Mutating a nanobody against a PTS sugar transporter subunit

The target is subunit IIB of a PTS sugar transporter from Naasia, or possibly one domain of it. The site is a mostly helical surface where hydrophobic side chains lie among charged ones.

The target sequence: MARVLIVCVAGVSGTFLARRIRALDAELQPVVVPLDSVPEEAAHCDAVLVAPQLAERLDSVRILVGEAPVGLLPPTAFGADGASAAVAQARELLAAASYRGTPIPETKE

The starting binder, a 114-residue nanobody: QVQLVESGGGLVQAGGSLRLSCAASGSITGLLFRGWYRQAPGKQRELVAAILVNGIIRYADSVKGRFTLSRDNAKNTVYLQMNSLKPEDTAVYYCNVDAEREYWGQGTQVTVSS

The predicted pose of the binder on its target:
């Protein structure tokens, strides 16, 4: 099971997204956190998804997280069907992280 | 409102040392991290070192082992000790506080001659 941080601004919308993600993929353990909790929570996470409202803070989030992979959720992630996109992005981040033990060329050609 | 005052820059020969200081006035609400960025002519501003709210310190790979970030909470000040300076360290160094808002110092020039 993979622990995935969902970094949000204050509010309840991240909690609904987390519940939908768990319903779609039982191997994911989403945890909703505010920015100021990221340093403590990122030490125990496998990937980080950042809410679109924090797009201009993405570089700050990467500094707070350190090594774990970080992705920016699309604006639609908190909409009616956004959870499938969030699950797909989480899976892509997790797959890239476990493959990093084997070098992958940045370009395929 | 927070104001950042930088000091300690200057001209130094390769292999030399400098110590930068950044004092913050005012209350910092929602601190995430604070530290230093630098920008060389014609390049993008890059992180040099940051101390996170939980005390973790991150360094750019190019400065690890040569630069040391520290803080004095009583003086609301961070310090960047720069040892074994190289010409490629030449840049304007900006103090940064990332919190509820981003705050930036005016910049201090560091020039390392060969």
């Amino acid at each position: 099971m993979a622990r995935v941080l969902i970094v949000c601004v204050a509010g309840v919308s991240g909690t609904f997204l987390a519940r939908r993600i768990r319903a779609l993929d039982a191997e994911l353990q989403p945890v909703v956190v505010p920015l100021d909790s990221v340093p403590e929570e990122a030490a125990h996470c496998d990937a980080v998804l950042v809410a679109p409202q924090l797009a201009e803070r993405l570089d700050s989030v990467r500094i707070l997280v350190g090594e774990a992979p970080v992705g920016l959720l699309p604006p639609t992630a908190f909409g009616a069907d956004g959870a499938s996109a969030a699950v797909a992005q989480a899976r892509e981040l997790l797959a890239a992280a476990s493959y990093r033990g084997t070098p992958i060329p940045e370009t395929k050609e | 409102q927070v104001q950042l005052v930088e000091s300690g820059g200057g001209l130094v020969q390769a292999g030399g040392s400098l110590r930068l200081s950044c004092a913050a006035s005012g209350s910092i609400t929602g601190l995430l991290f604070r530290g230093w960025y630098r920008q060389a002519p014609g390049k993008q501003r890059e992180l040099v070192a940051a101390i996170l709210v939980n005390g973790i310190i991150r360094y750019a790979d190019s400065v690890k082992g040569r630069f040391t970030l520290s803080r004095d909470n009583a003086k609301n000040t961070v310090y960047l000790q720069m040892n074994s300076l190289k010409p490629e360290d030449t840049a304007v160094y900006y103090c940064n506080v990332d919190a509820e808002r981003e705050y930036w110092g005016q910049g201090t020039q560091v020039t390392v001659s060969s």

All structures and binding effects here are computed estimates that experiments would have to confirm. Numbering runs sequentially along each chain, with no antibody scheme.

At the start, the binder's Leu32, Phe33, Leu47 and Leu52 cover a patch around target Leu35, Pro39, Ile63 and Leu64, with polar contacts on either side. Each step mutates the best design so far, called the reference, and is compared with it.

Q: In the binder's CDR2, Val53 grazes target Pro39. In CDR3, Asp98 makes a salt bridge to target Arg57 and a hydrogen bond to Ser60. Do V53I and D98E disrupt association with the target?

A: No, predicted association is promoted, and this becomes the reference. Ile53 brushes target Asp36, while Glu98 keeps both polar links and also rests against Ser60. The extra reach may help, but neither mutation can be credited alone.

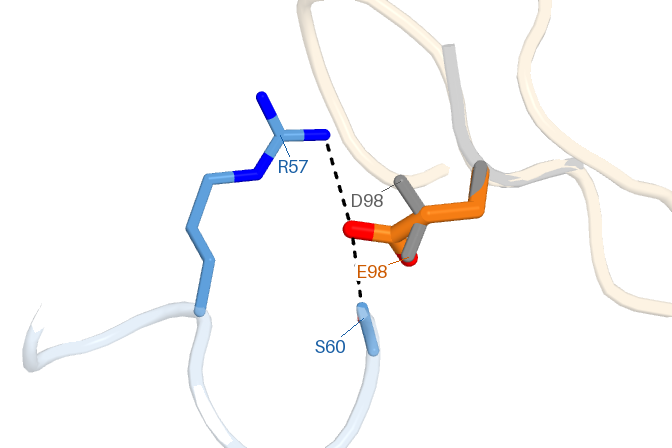
D98E beside target Arg57 and Ser60, with the old side chain gray, the new one orange and target residues blue. Here and below, any dashes link polar atoms that lie close in one sampled model; the text counts only contacts that most of the models share.

Q: I only have budget for variants that improve binding. Leu32 in CDR1 sits against target Leu35, Asp36 and Leu64, and Ile56 in CDR2 skims Pro39. Does L32K with I56V qualify?

A: It doesn't; predicted binding drops sharply, and no reliable pose emerges. Burying a charged lysine among leucines is a plausible cost, though I56V may contribute.

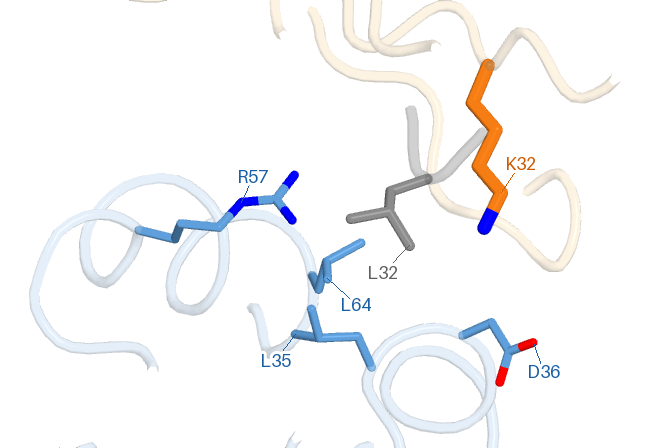
L32K laid onto the reference pose, near target Leu35, Asp36, Arg57 and Leu64.

Q: Asn54 in CDR2 lies against target Pro39 and Glu40. Does N54D favour binding or disfavour it?

A: It strongly disfavours it in the model. The pose shifts, Asp54 finds no steady contact, and binder Leu52 comes off target Pro39. The new negative charge is probably repelled by Glu40.

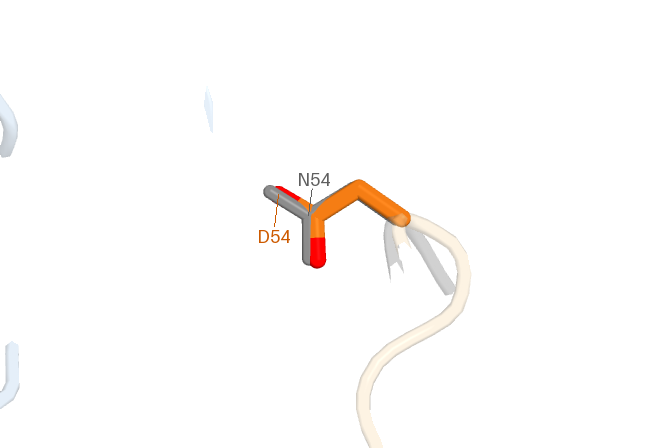
N54D, with the old binder laid onto the new pose and no target residue close enough to draw.

Q: The binder's Ile53 and Ile56 lightly touch target Asp36 and Pro39, respectively. What is the net effect of giving the reference I53L and I56V?

A: A large net loss in predicted binding, with no trustworthy pose. Such faint contacts don't explain why two conservative mutations cost so much.

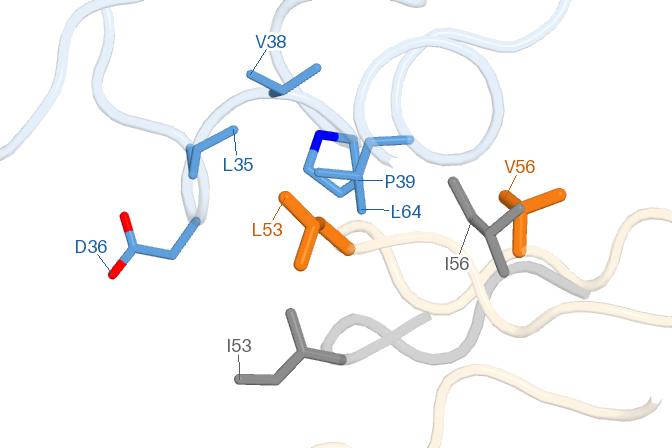
I53L and I56V on the reference pose, near target Asp36, Pro39 and Leu64.

Q: Glu100 in CDR3 only just reaches target Arg57. Does E100V compromise binding relative to the reference?

A: No, it roughly matches it in the prediction, and the reference stays unchanged. Val100 touches Arg57 just as lightly, suggesting that the charge here contributes little.

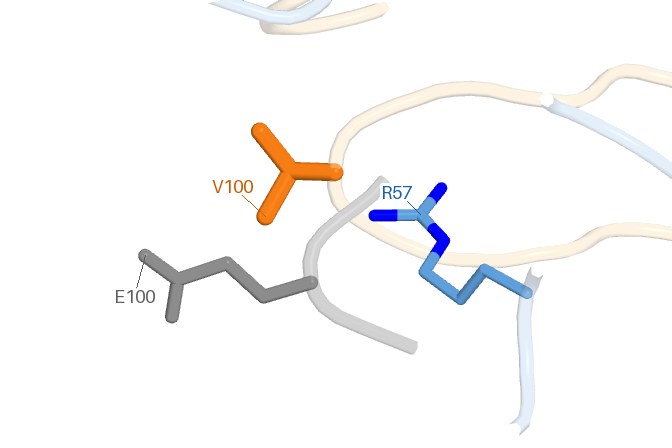
E100V beside target Arg57.

Q: In CDR2, Asn54 meets target Pro39 and Glu40, while Arg58 hydrogen-bonds to the backbone of target Ile63 and Leu64. Is N54V with R58Y predicted to strengthen or weaken binding?

A: Predicted to weaken it greatly; the binder cannot be placed with confidence. Tyrosine probably cannot reproduce arginine's spread of hydrogen bonds, although this step doesn't separate the mutations.

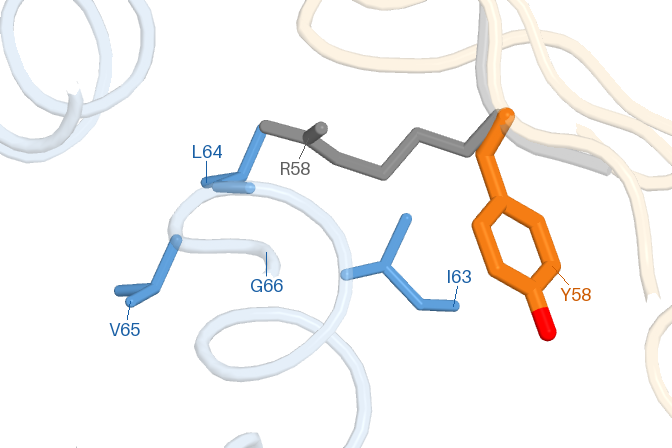
R58Y on the reference pose, beside target Ile63, Leu64, Val65 and Gly66.

Q: Binder Leu32 nestles against target Leu35, Asp36 and Leu64. Does L32F disrupt association?

A: Yes, modelled association is badly disrupted, leaving no dependable pose. Phenylalanine is also hydrophobic, so size and shape seem to matter: a rigid ring may not fit where a branched leucine does.

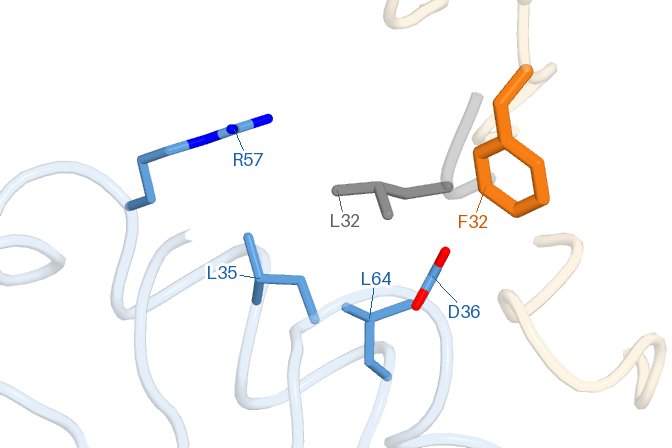
L32F on the reference pose, among target Leu35, Asp36, Arg57 and Leu64.

Q: Binder Arg58 bonds to the target backbone at Ile63 and Leu64. If my budget covers only improvements, does R58W qualify?

A: It doesn't; computed binding falls steeply, and the pose is uncertain. Arginine offers backbone carbonyls several hydrogen-bond donors on a flexible arm, which bulky tryptophan likely cannot imitate.

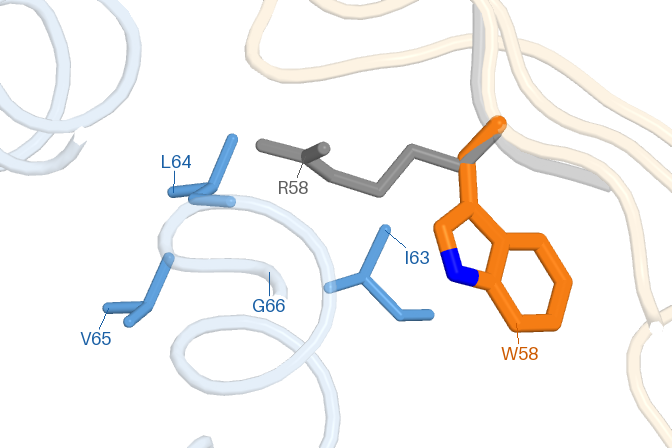
R58W on the reference pose, next to target Ile63 through Gly66.

Q: Binder Glu98 pairs with target Arg57 and both bonds to and leans on Ser60, while Glu100 grazes Arg57. Do E98D and E100G favour binding or disfavour it?

A: They are predicted to disfavour it. Asp98 keeps the salt bridge and hydrogen bond but loses the packing on Ser60. The backbone bond to Arg57 passes from binder Ala99 to Gly100. Looser packing or a floppier glycine-containing loop could be responsible.

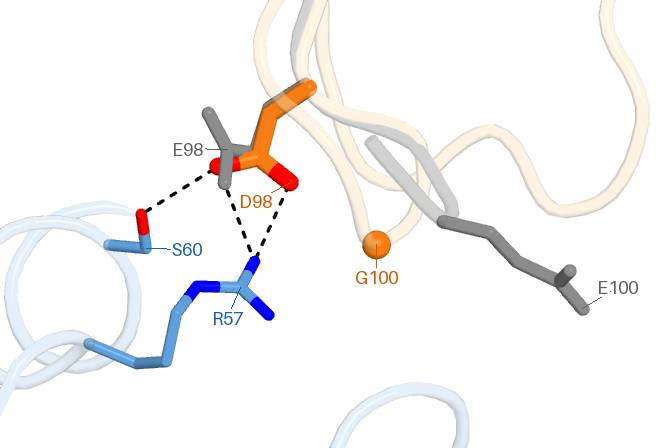
E98D and E100G near target Arg57 and Ser60, with the old binder laid onto the new pose.

Q: Binder Leu32 contacts target Leu35, Asp36 and Leu64, and binder Arg58 holds the backbone of Ile63 and Leu64. What is the net effect of L32F with R58F?

A: A large net loss in expected binding, without a credible pose. L32F was already damaging alone, and a phenylalanine side chain at 58 has no hydrogen-bond donor to offer.

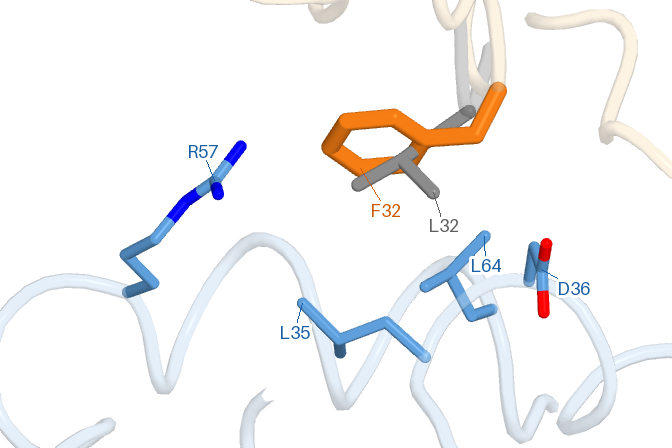
L32F from the double mutant on the reference pose, near target Leu35, Asp36 and Leu64.

Q: With binder Leu32 still against target Leu35, Asp36 and Leu64, does L32Y compromise binding relative to the reference?

A: Yes, it severely compromises predicted binding, and no clear pose is found. Tyrosine's hydroxyl could in principle bond to Asp36, but as with phenylalanine, the ring seems a poor fit.

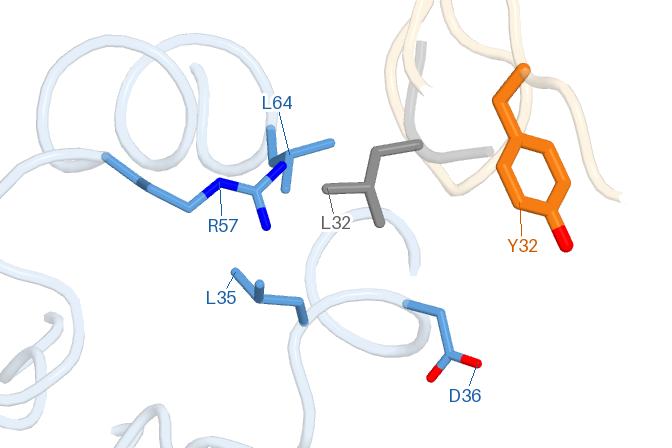
L32Y on the reference pose, with target Leu35, Asp36, Arg57 and Leu64.

Q: Binder Glu98 has a salt bridge to target Arg57, plus a hydrogen bond and packing with Ser60. Is E98T predicted to strengthen or weaken binding?

A: Predicted to strengthen it, and this is the new reference. Thr98 only brushes Arg57 and Ser60, so its own contacts don't explain the gain. Elsewhere in this model, binder Glu102 hydrogen-bonds to Ser60, and CDR2 meets target Lys108 and Glu109. Perhaps a small neutral residue lets the whole binder settle better.

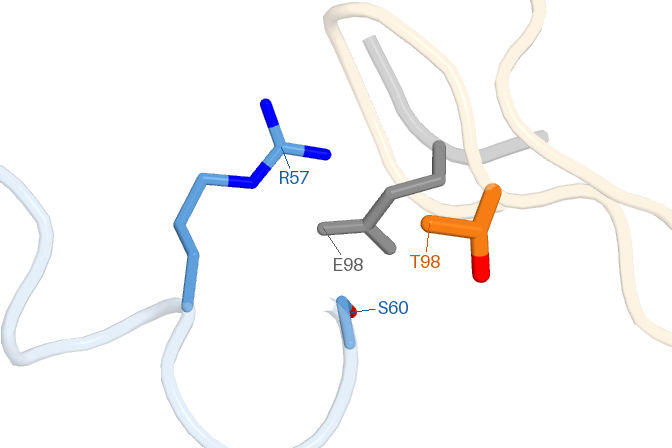
E98T beside target Arg57 and Ser60.

Q: In the new reference, binder Asn54 rests on target Pro39 and Glu40 and hydrogen-bonds to the latter. Does N54D disrupt association here?

A: Yes, predicted association is again heavily disrupted. Asp54 has no stable contact, and binder Leu52 loses Pro39. Binder Arg58 gains packing on target Gly66, and binder Arg71 a backbone hydrogen bond to target Glu109, but these don't compensate. Replacing an amide donor with an acid beside Glu40 remains the likely problem.

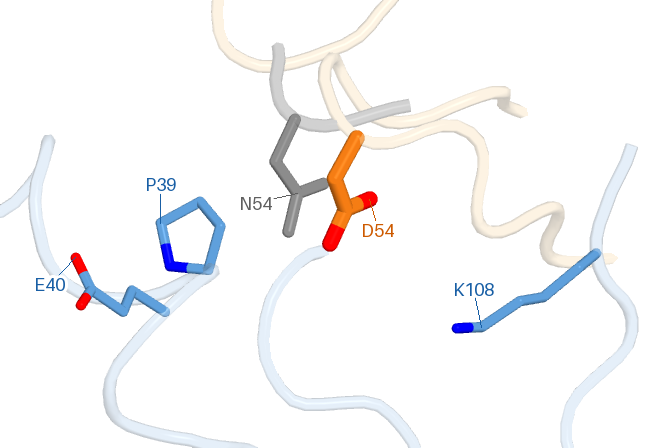
N54D with target Pro39, Glu40 and Lys108.

Q: In CDR2, Ala50 skims target Ile63, while Asn54 engages Pro39 and Glu40. I can only pay for better binding, so does A50N with N54F qualify?

A: It doesn't; modelled binding goes far down, with no convincing pose. Phenylalanine cannot keep the hydrogen bond to Glu40, and Asn50 would put a polar group by hydrophobic Ile63. Either could hurt.

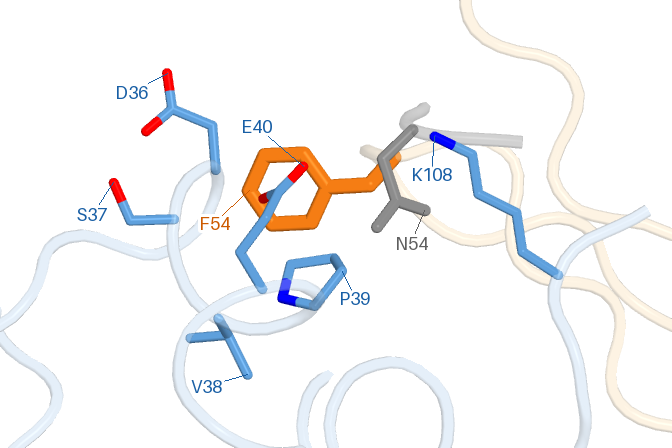
N54F on the reference pose, near target Asp36, Pro39, Glu40 and Lys108.

Q: Phe33 in CDR1 covers target Ser60, Ile63 and Leu64, and Leu52 in CDR2 presses on Pro39 and Leu64. Do F33L and L52R favour binding or disfavour it?

A: They strongly disfavour predicted binding, and the placement is unreliable. Together they shrink one hydrophobic side chain and give another position a charge, probably spoiling the fit around Leu64.

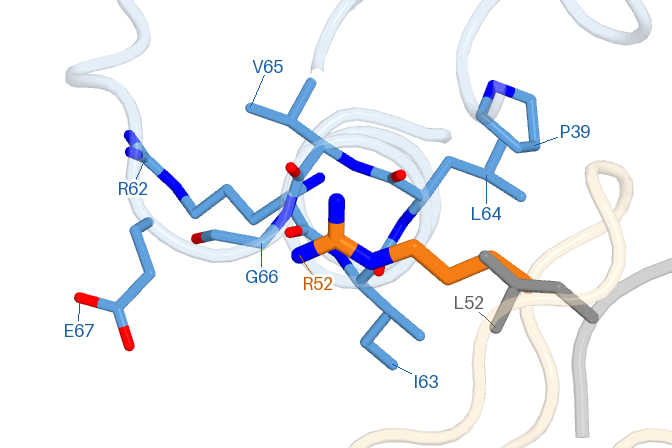
L52R on the reference pose, near target Pro39, Ile63 and Leu64.

Q: Binder Asn54 touches target Pro39 and bonds to Glu40, and binder Ile56 now lies against target Lys108. What is the net effect of N54V with I56H?

A: A large net loss in computed binding. Val54 keeps the packing but not the hydrogen bond, and His56 only grazes target Ala43 and Glu109. Binder Ile53 gains packing on Pro39, while Arg58 loses a bond to the backbone of target Val65. The lost bonds and Lys108 contact may all contribute.

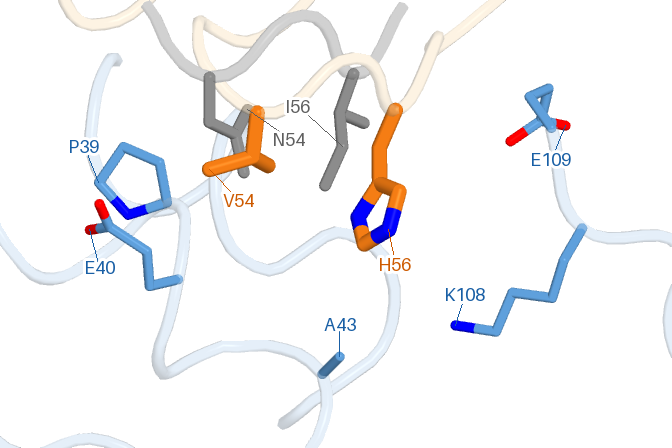
N54V and I56H with target Pro39, Glu40, Ala43, Lys108 and Glu109.

Q: Binder Leu52 spans target Pro39 and Leu64, and binder Ile56 rests on target Lys108. Do L52V and I56Q compromise binding relative to the reference?

A: Yes, they are predicted to compromise it severely, and no pose is well supported. Valine may be too short to fill leucine's place, and polar glutamine may pack less well than isoleucine.

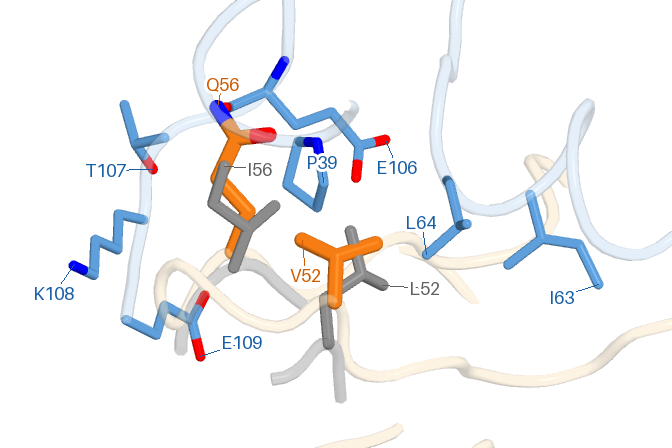
L52V and I56Q on the reference pose, near target Pro39, Leu64 and Lys108.

The best design overall carries V53I and D98T relative to the start, the latter by way of Glu98. It is predicted to bind better than the starting nanobody, with moderate confidence in the modelled interface.

Its sequence: QVQLVESGGGLVQAGGSLRLSCAASGSITGLLFRGWYRQAPGKQRELVAAILINGIIRYADSVKGRFTLSRDNAKNTVYLQMNSLKPEDTAVYYCNVTAEREYWGQGTQVTVSS

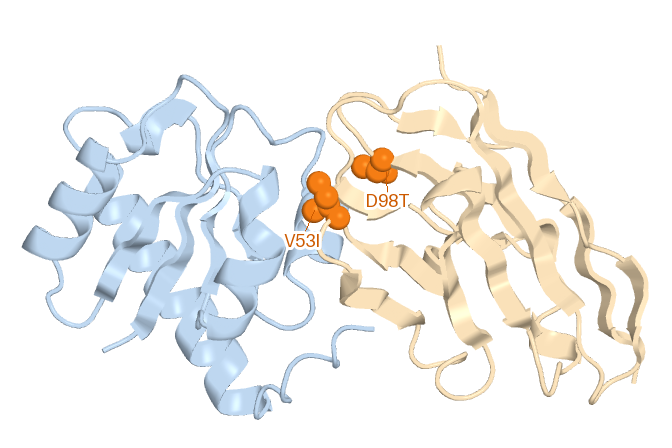
The final complex, with the target pale blue, the binder pale orange and the V53I and D98T side chains as orange spheres.

So what does this target want? The predictions favour a closely fitted hydrophobic cover over target Leu35, Pro39, Ile63 and Leu64, supplied by binder Leu32, Phe33, Leu52 and framework Leu47. Around it, they favour hydrogen-bond donors: neutral Asn54 for target Glu40, and Arg58 for the target backbone from Ile63 to Val65. At binder position 98, small neutral threonine does better than glutamate, despite giving up a salt bridge, and position 100 tolerates valine.

The clearest things to avoid, by these predictions, are aromatic rings at binder position 32, aspartate at 54 and tryptophan at 58. Keeping Phe33, Leu52 and Ile56, which meets target Lys108, also looks prudent, though that evidence comes only from paired mutations.